# Swapping side chains on a minibinder for a tRNA-binding domain

The surface this minibinder covers belongs to the tRNA-binding domain of methionine–tRNA ligase from Chlorobium limicola. It combines exposed strand backbone, hydrophobic patches and several charged side chains. The 64-residue binder meets it mainly with two strands, their neighboring loops and its second helix.

Nothing here has been made or tested: all structures and binding effects are computed.

Target sequence: DFLKVDLRVATVLGAEKVKKAGKLLKLQLKVGTEARQVLAGIAQFYSPEEMVGKQVVLVANLAERTIRGEISQGMILAVEGADGRLCVVEPVGDEINGQQIQ

Starting binder: SSYSVPAFIAYDGDTPYPFVAKTMEEAEKKLKEYNKKASEKYRFSEEEAEILLRIAEMLLEAMQ

A model of the two together, with the target as the first chain:
């Protein structure tokens, strides 16, 4: 029984800070024709305005969980640079929303 | 870039636990340490942990 990683391109449709959780952004993602909400601990490095319109990589096959009363339906990928700043992984391309990354 | 880190942030309440690792050994150690400390409802299952470590491996390979 071999687990498969399921990475999808998603587009950020909306973003906002989570009340009383100053390190979290709540992201509304479009994944193909579906919507998902994901919480991401990137608020120290990204404003909500910066995130809207970005394409991101979603880990699509994680269990849903509730964080600070909000439902999170996955996780987005980032990397840490040499200066300690988290940088969101941004796939590039037109019309790739919803595609699976191999 | 000199580093690669899977950018998943686990939570215990609103406290983020970013995983920063230069090697798979470090990534595995940090994930296990998080699961030991985290509240039960935030812990990753064994299956989820395997997914996250595989992603870490993919990111580390891509950053070489």
């Amino acid at each position: 029984d071999f687990l498969k990683v399921d990475l999808r391109v998603a587009t950020v449709l909306g973003a906002e800070k989570v009340k009383k959780a100053g390190k979290l952004l709540k992201l509304q993602l479009k994944v193909g024709t579906e919507a998902r909400q994901v919480l991401a601990g990137i608020a120290q490095f990204y404003s909500p305005e910066e995130m809207v319109g970005k394409q991101v990589v979603l880990v699509a096959n994680l269990a849903e969980r509730t964080i600070r009363g909000e439902i999170s339906q996955g996780m987005i990928l980032a990397v840490e640079g040499a200066d300690g700043r988290l940088c969101v992984v941004e796939p590039v391309g037109d019309e790739i929303n919803g595609q699976q990354i191999q | 870039s000199s580093y690669s880190v899977p950018a998943f942030i686990a939570y215990d309440g609103d406290t983020p636990y970013p995983f920063v690792a230069k090697t798979m050994e470090e990534a595995e150690k940090k994930l296990k340490e998080y699961n030991k400390k985290a509240s039960e409802k935030y812990r990753f299952s064994e299956e989820e942990a395997e997914i996250l470590l595989r992603i870490a491996e993919m990111l580390l390979e891509a950053m070489q």

Each step modifies the baseline, the best design so far. Target residues are always labeled as such; all others belong to the binder.

## Step 1: F44S/E48L/E50M

Loop residue F44 rests on target R65 and M75. In helix 2, E48 touches target L62, hydrogen-bonds to the backbone of target A63 and forms a salt bridge with target R65, while E50 has no steady partner.

Versus the baseline, this variant is probably a far weaker binder. It cannot be placed reliably on the target. Losing both an aromatic contact and a charge pair may be responsible, though the swaps cannot be separated.

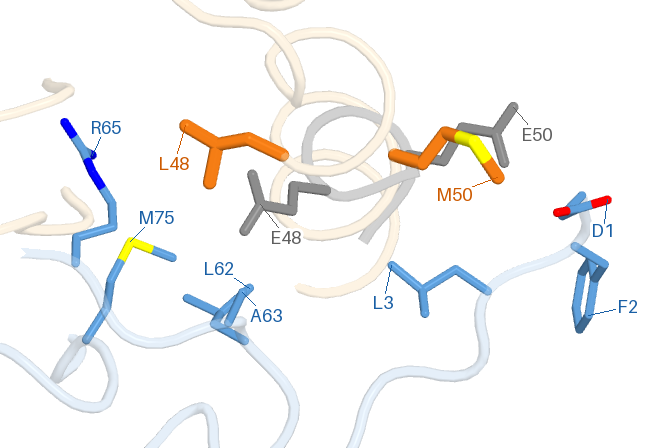
E48L and E50M near target D1, F2, L3, L62, A63, R65 and M75, with old side chains gray, new ones orange and target residues blue. Here and below, any dashes link polar atoms that lie close in one sampled model; the discussion ignores those that don't recur across predictions.

## Step 2: V20I

V20, in strand 2, lies against target E80. After the swap, the modelled interface is about as stable as before, and the baseline stays. I20 keeps that contact and I51 picks up target L3, but the extra carbon seems to add little.

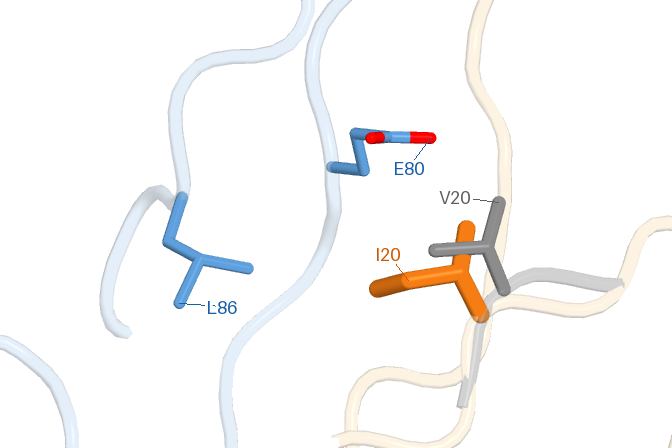
V20I beside target E80 and L86.

## Step 3: V5A/P6I/I55T

In strand 1, V5 leans on target E80 and P6 grazes target A78. In helix 2, I55 contacts target V5, L7, V59 and L77.

The prediction is tighter binding, and this variant becomes the baseline. A5 and I6 only brush the target, and T55 retains just target L77. However, S4 gains a backbone hydrogen bond with target E80, and L52 reaches target L62. Strand 1 may now pair more comfortably with the target, though no single swap can take the credit.

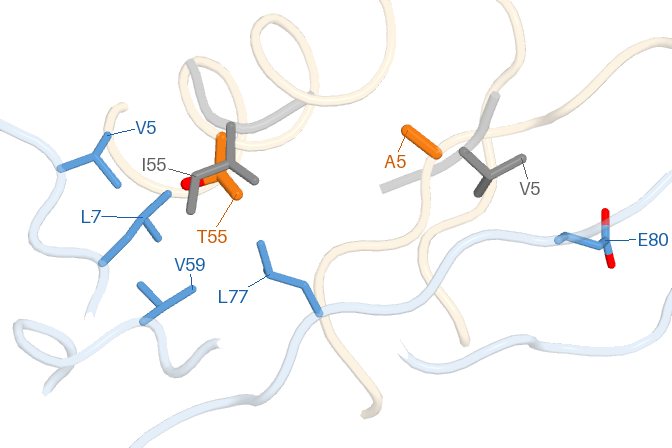
I55T and V5A with target V5, L7, V59, L77 and E80.

## Step 4: T15E/R54Q

T15, in strand 2, has no steady contact. R54, in helix 2, touches target V5 and hydrogen-bonds to the backbone of target L3.

The variant is expected to gain affinity, and both swaps carry forward. E15 forms a salt bridge with target K23. Q54 lies along target L3, K4 and V5, bonding to the backbone of the latter two. An amide can both donate and accept hydrogen bonds, which plausibly suits this loop, but either swap could supply the gain.

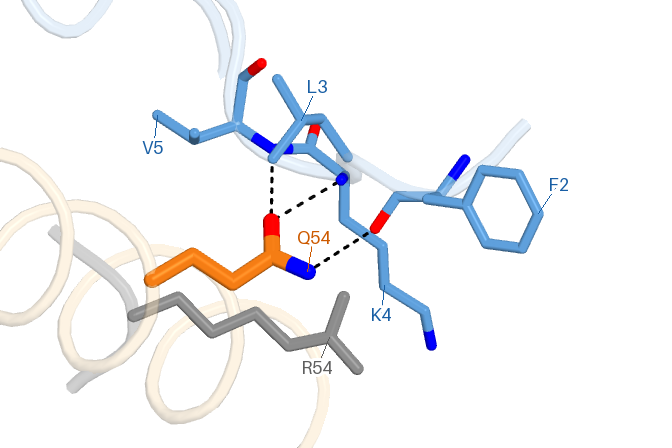
R54Q beside target F2, L3, K4 and V5.

## Step 5: Y42F/L52F

Loop residue Y42 skims target R65 and T66, while L52 in helix 2 sits against target L62 and M75.

Bearing these swaps, the binder is predicted to bind less strongly, so both are dropped. The backbone of F42 bonds to target R65, but F52 loses target L62 and scarcely reaches target M75. A rigid ring may fit this patch less well than leucine.

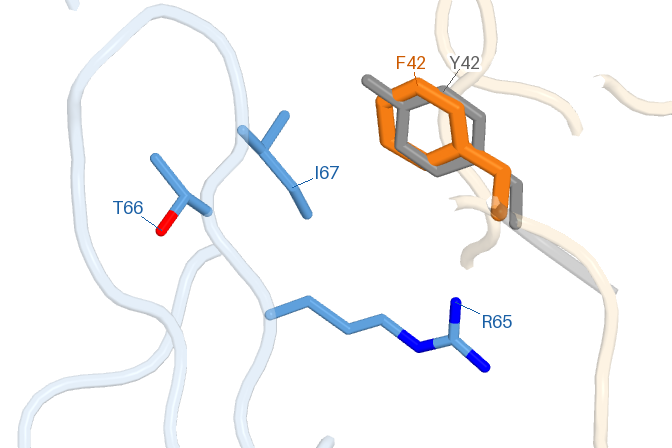
Y42F near target R65, T66 and I67.

## Step 6: A5V/Y34V

In the current baseline, A5 pairs its backbone with that of target E80. Y34, in helix 1, has no steady target contact.

Against the baseline, this variant is the weaker predicted binder and is set aside. V5 loses contact, and A7 loses its backbone bond to target A78. Branched valine may disturb the strand pairing, although Y34V could also affect the binder's fold.

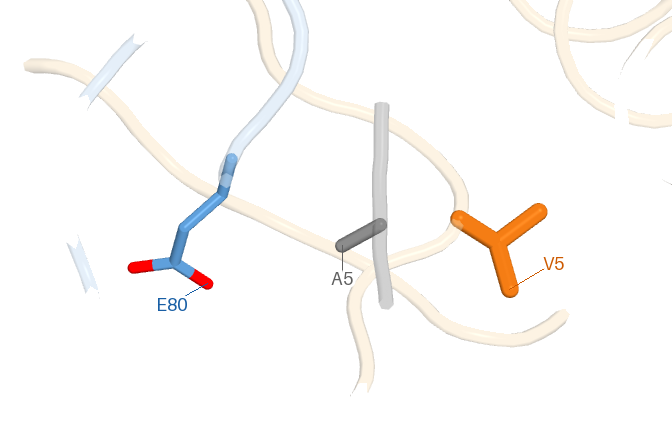
A5V beside target E80.

## Step 7: K41L/L59A

Loop residue K41 lightly touches target T66, and L59 in helix 2 rests on target L77.

The modelled interface after these swaps is far less stable, so the baseline holds. No dependable bound arrangement emerges. Trimming leucine to alanine plausibly removes useful hydrophobic contact, but K41L may contribute too.

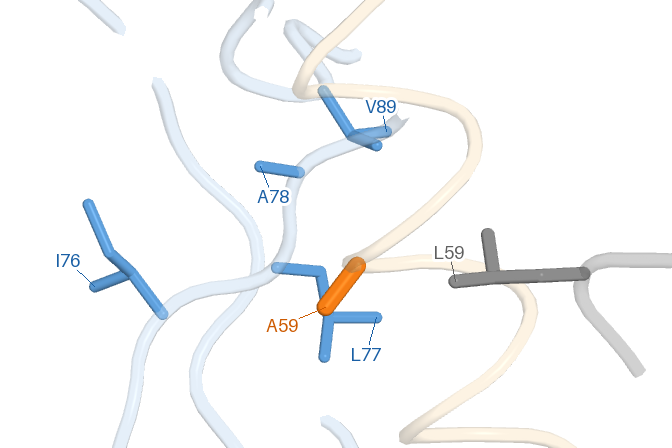
L59A, laid onto the earlier design's pose, near target I76, L77, A78 and V89.

## Step 8: K36A

K36 sits in helix 1 without a lasting target contact. Binding is computed to be looser, and lysine stays. A36 has no target partner either, so the contacts do not explain the loss.

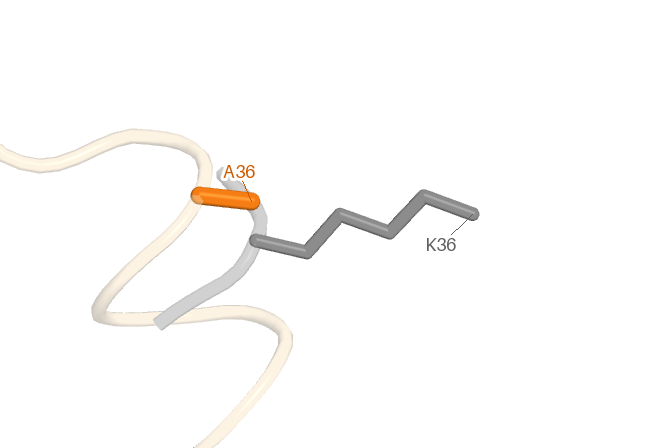
K36A, with no target residue close enough to draw.

## Step 9: Y3F/P16D

Y3, in the opening loop, touches target V79 and C87. P16, in strand 2, meets target K23, L24 and G41.

The variant is expected to keep about the same affinity, leaving the baseline in place. F3 loses its contacts, while D16 keeps target K23 and L24 and adds a backbone hydrogen bond to that lysine. Y42 also gains target I67, so gains and losses may cancel.

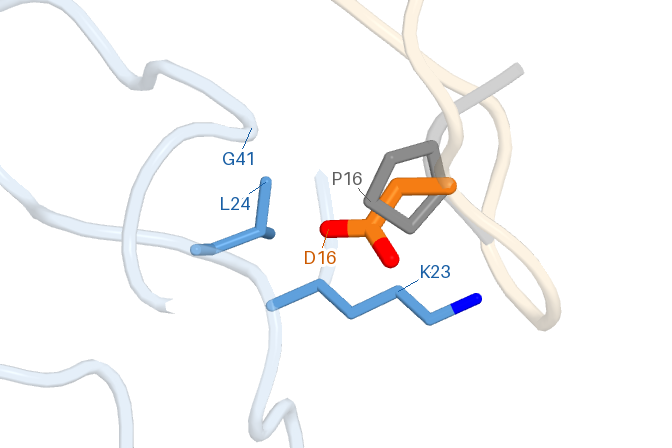
P16D with target K23, L24 and G41.

## Step 10: E48M

E48 still touches target L62, bonds to the backbone of target A63 and pairs with target R65.

With methionine here, the binder is predicted to bind far less strongly, and glutamate stays. M48 contacts target L62 and A63 but makes neither polar interaction, and A7 loses its bond to target A78. A neutral side chain apparently cannot replace the carboxylate facing the target's arginine.

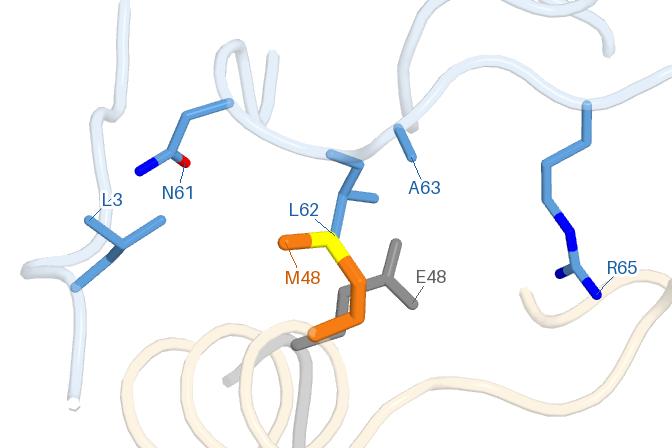
E48M among target L3, N61, L62, A63 and R65.

## Step 11: F19I

F19 belongs to strand 2 and makes no steady target contact.

Versus the baseline, F19I is predicted to be the stronger binder, and it carries forward. I19 does not engage the target either, but K41 now bonds to the backbone of target T66, and M58 reaches target I101. The effect is probably indirect, perhaps through repacking within the binder.

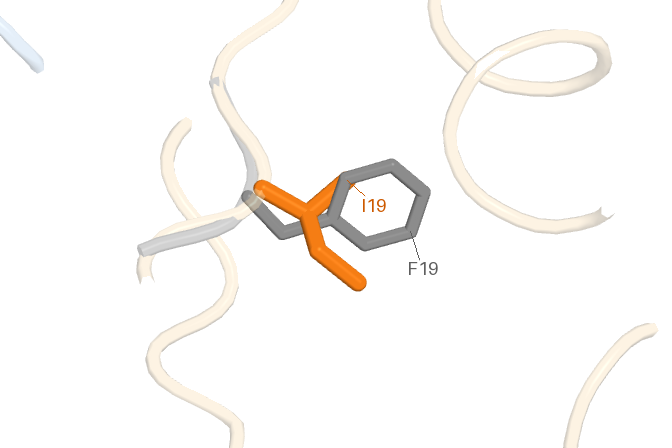
F19I, with no target residue near enough to show.

## Step 12: E48W

In the new baseline, E48 retains its contacts with target L62, A63 and R65.

The computed interface after E48W is far less stable, and the swap is discarded. W48 touches all three residues and even keeps a hydrogen bond to target A63, yet the salt bridge is gone. Together with E48M, this suggests that charge matters more here than bulk.

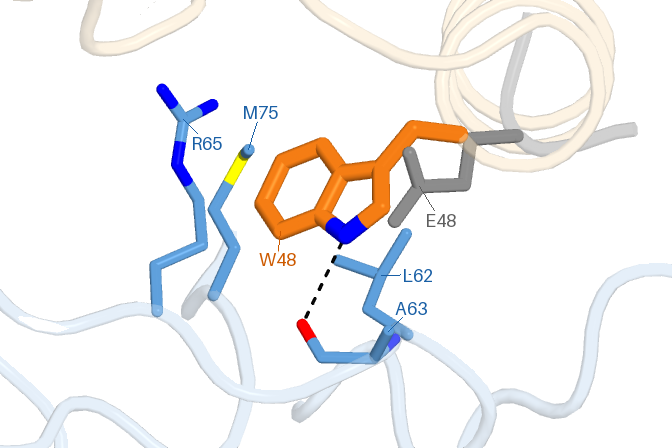
E48W with target L62, A63, R65 and M75.

## Step 13: L59F

L59, in helix 2, lies against target L77. Predicted binding is on par with the baseline, which keeps leucine. F59 holds that contact and adds target L7, so the patch seems to tolerate a larger hydrophobic group without rewarding it.

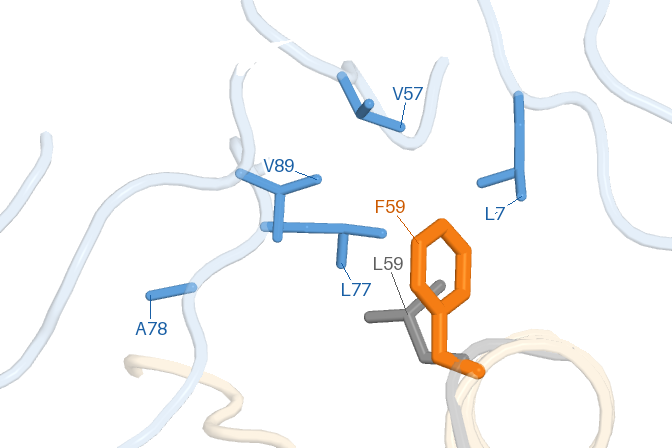
L59F near target L7, V57, L77, A78 and V89.

## Step 14: F8V/F44R/Q54V

F8 in strand 1 and loop residue F44 both contact target M75, and F44 also meets target R65. Q54 lies along the target's opening loop, bonding to the backbone of target F2, K4 and V5.

The variant is expected to lose a great deal of affinity and is not kept. Its position on the target is uncertain. Possible causes include losing two aromatic rings, removing the amide's hydrogen bonds and placing a positive charge beside target R65.

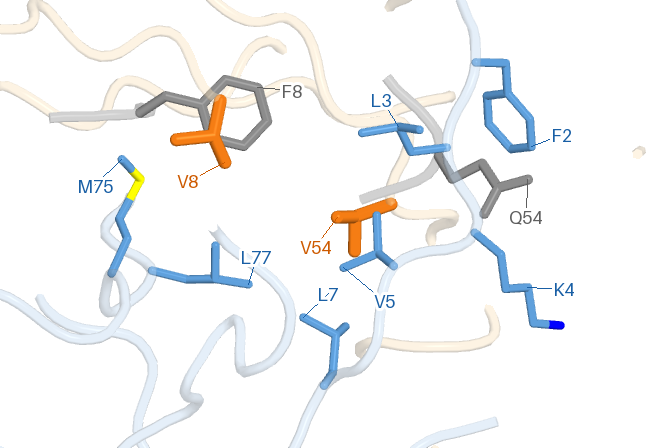
Q54V and F8V with target F2, L3, K4, V5, L7, M75 and L77.

## Step 15: A5V

A5, in strand 1, shares a backbone hydrogen bond with target E80.

Carrying valine here, the binder is predicted to bind much less strongly, so alanine stays. V5 only grazes target A78 and V79, and the backbone bond to target A78 passes from A7 to I6. This lone swap suggests that valine shifts the strand's alignment.

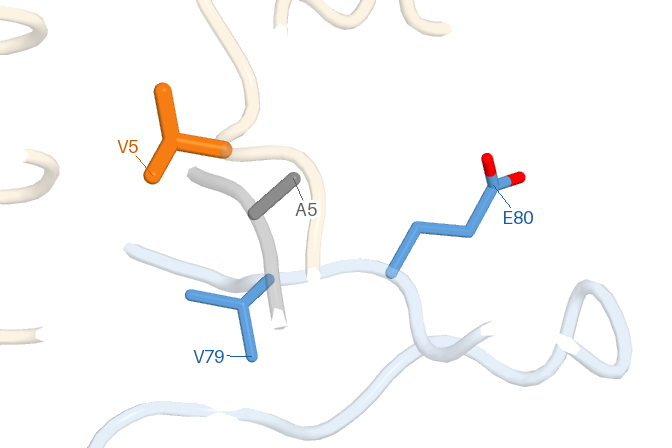
A5V near target V79 and E80.

## Step 16: A5V/P16A/Y42L

A5 pairs with target E80, P16 contacts target K23, L24 and G41, and Y42 brushes target R65 and I67.

Compared with the baseline, this variant is predicted to be the weaker binder and is dropped. I6 again takes over A7's backbone bond, A16 keeps only target L24, and the backbone of L42 bonds to target R65. The strand shift seen with A5V alone probably contributes.

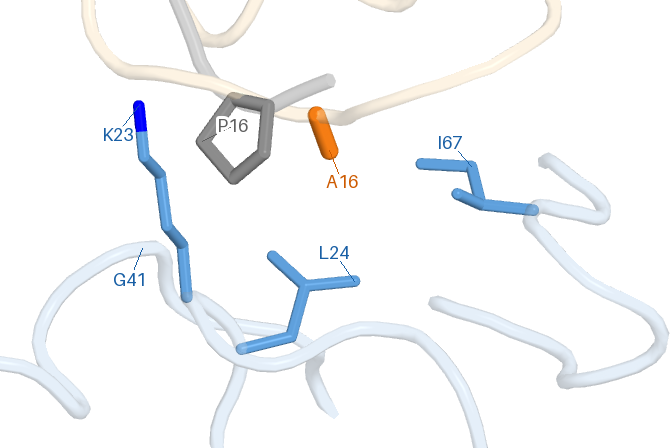
P16A with target K23, L24, G41 and I67.

## The resulting design: V5A/P6I/T15E/F19I/R54Q/I55T

The best design combines steps 3, 4 and 11. It is predicted to bind far better than the start, with a confidently modelled interface.

Final binder: SSYSAIAFIAYDGDEPYPIVAKTMEEAEKKLKEYNKKASEKYRFSEEEAEILLQTAEMLLEAMQ

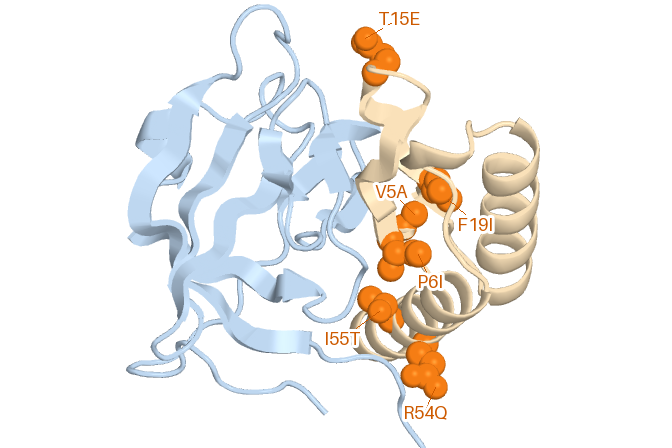
The whole complex, with the target pale blue, the binder pale orange and side chains that differ from the start as orange spheres.

## What this target wants

The predictions favor a first strand whose backbone pairs with target E80 and A78 through A5 and A7, with small alanine preferred at position 5. In helix 2, they strongly favor glutamate at 48, opposite target R65. Glutamine at 54 against the target's opening loop and glutamate at 15 are supported as a pair.

Hydrophobic contacts complete the modelled interface: F8 and F44 on target M75, L52 on target L62 and M75, and leucine or phenylalanine at 59 on target L77. The evidence for positions 8, 44 and 52 comes only from combined swaps. Away from the contact surface, the predictions prefer isoleucine to phenylalanine at 19 and lysine to alanine at 36.

The clearest things to avoid, by these predictions, are valine at 5 and hydrophobic replacements at 48. Shrinking the side chains at 8, 44 or 59 also looks risky.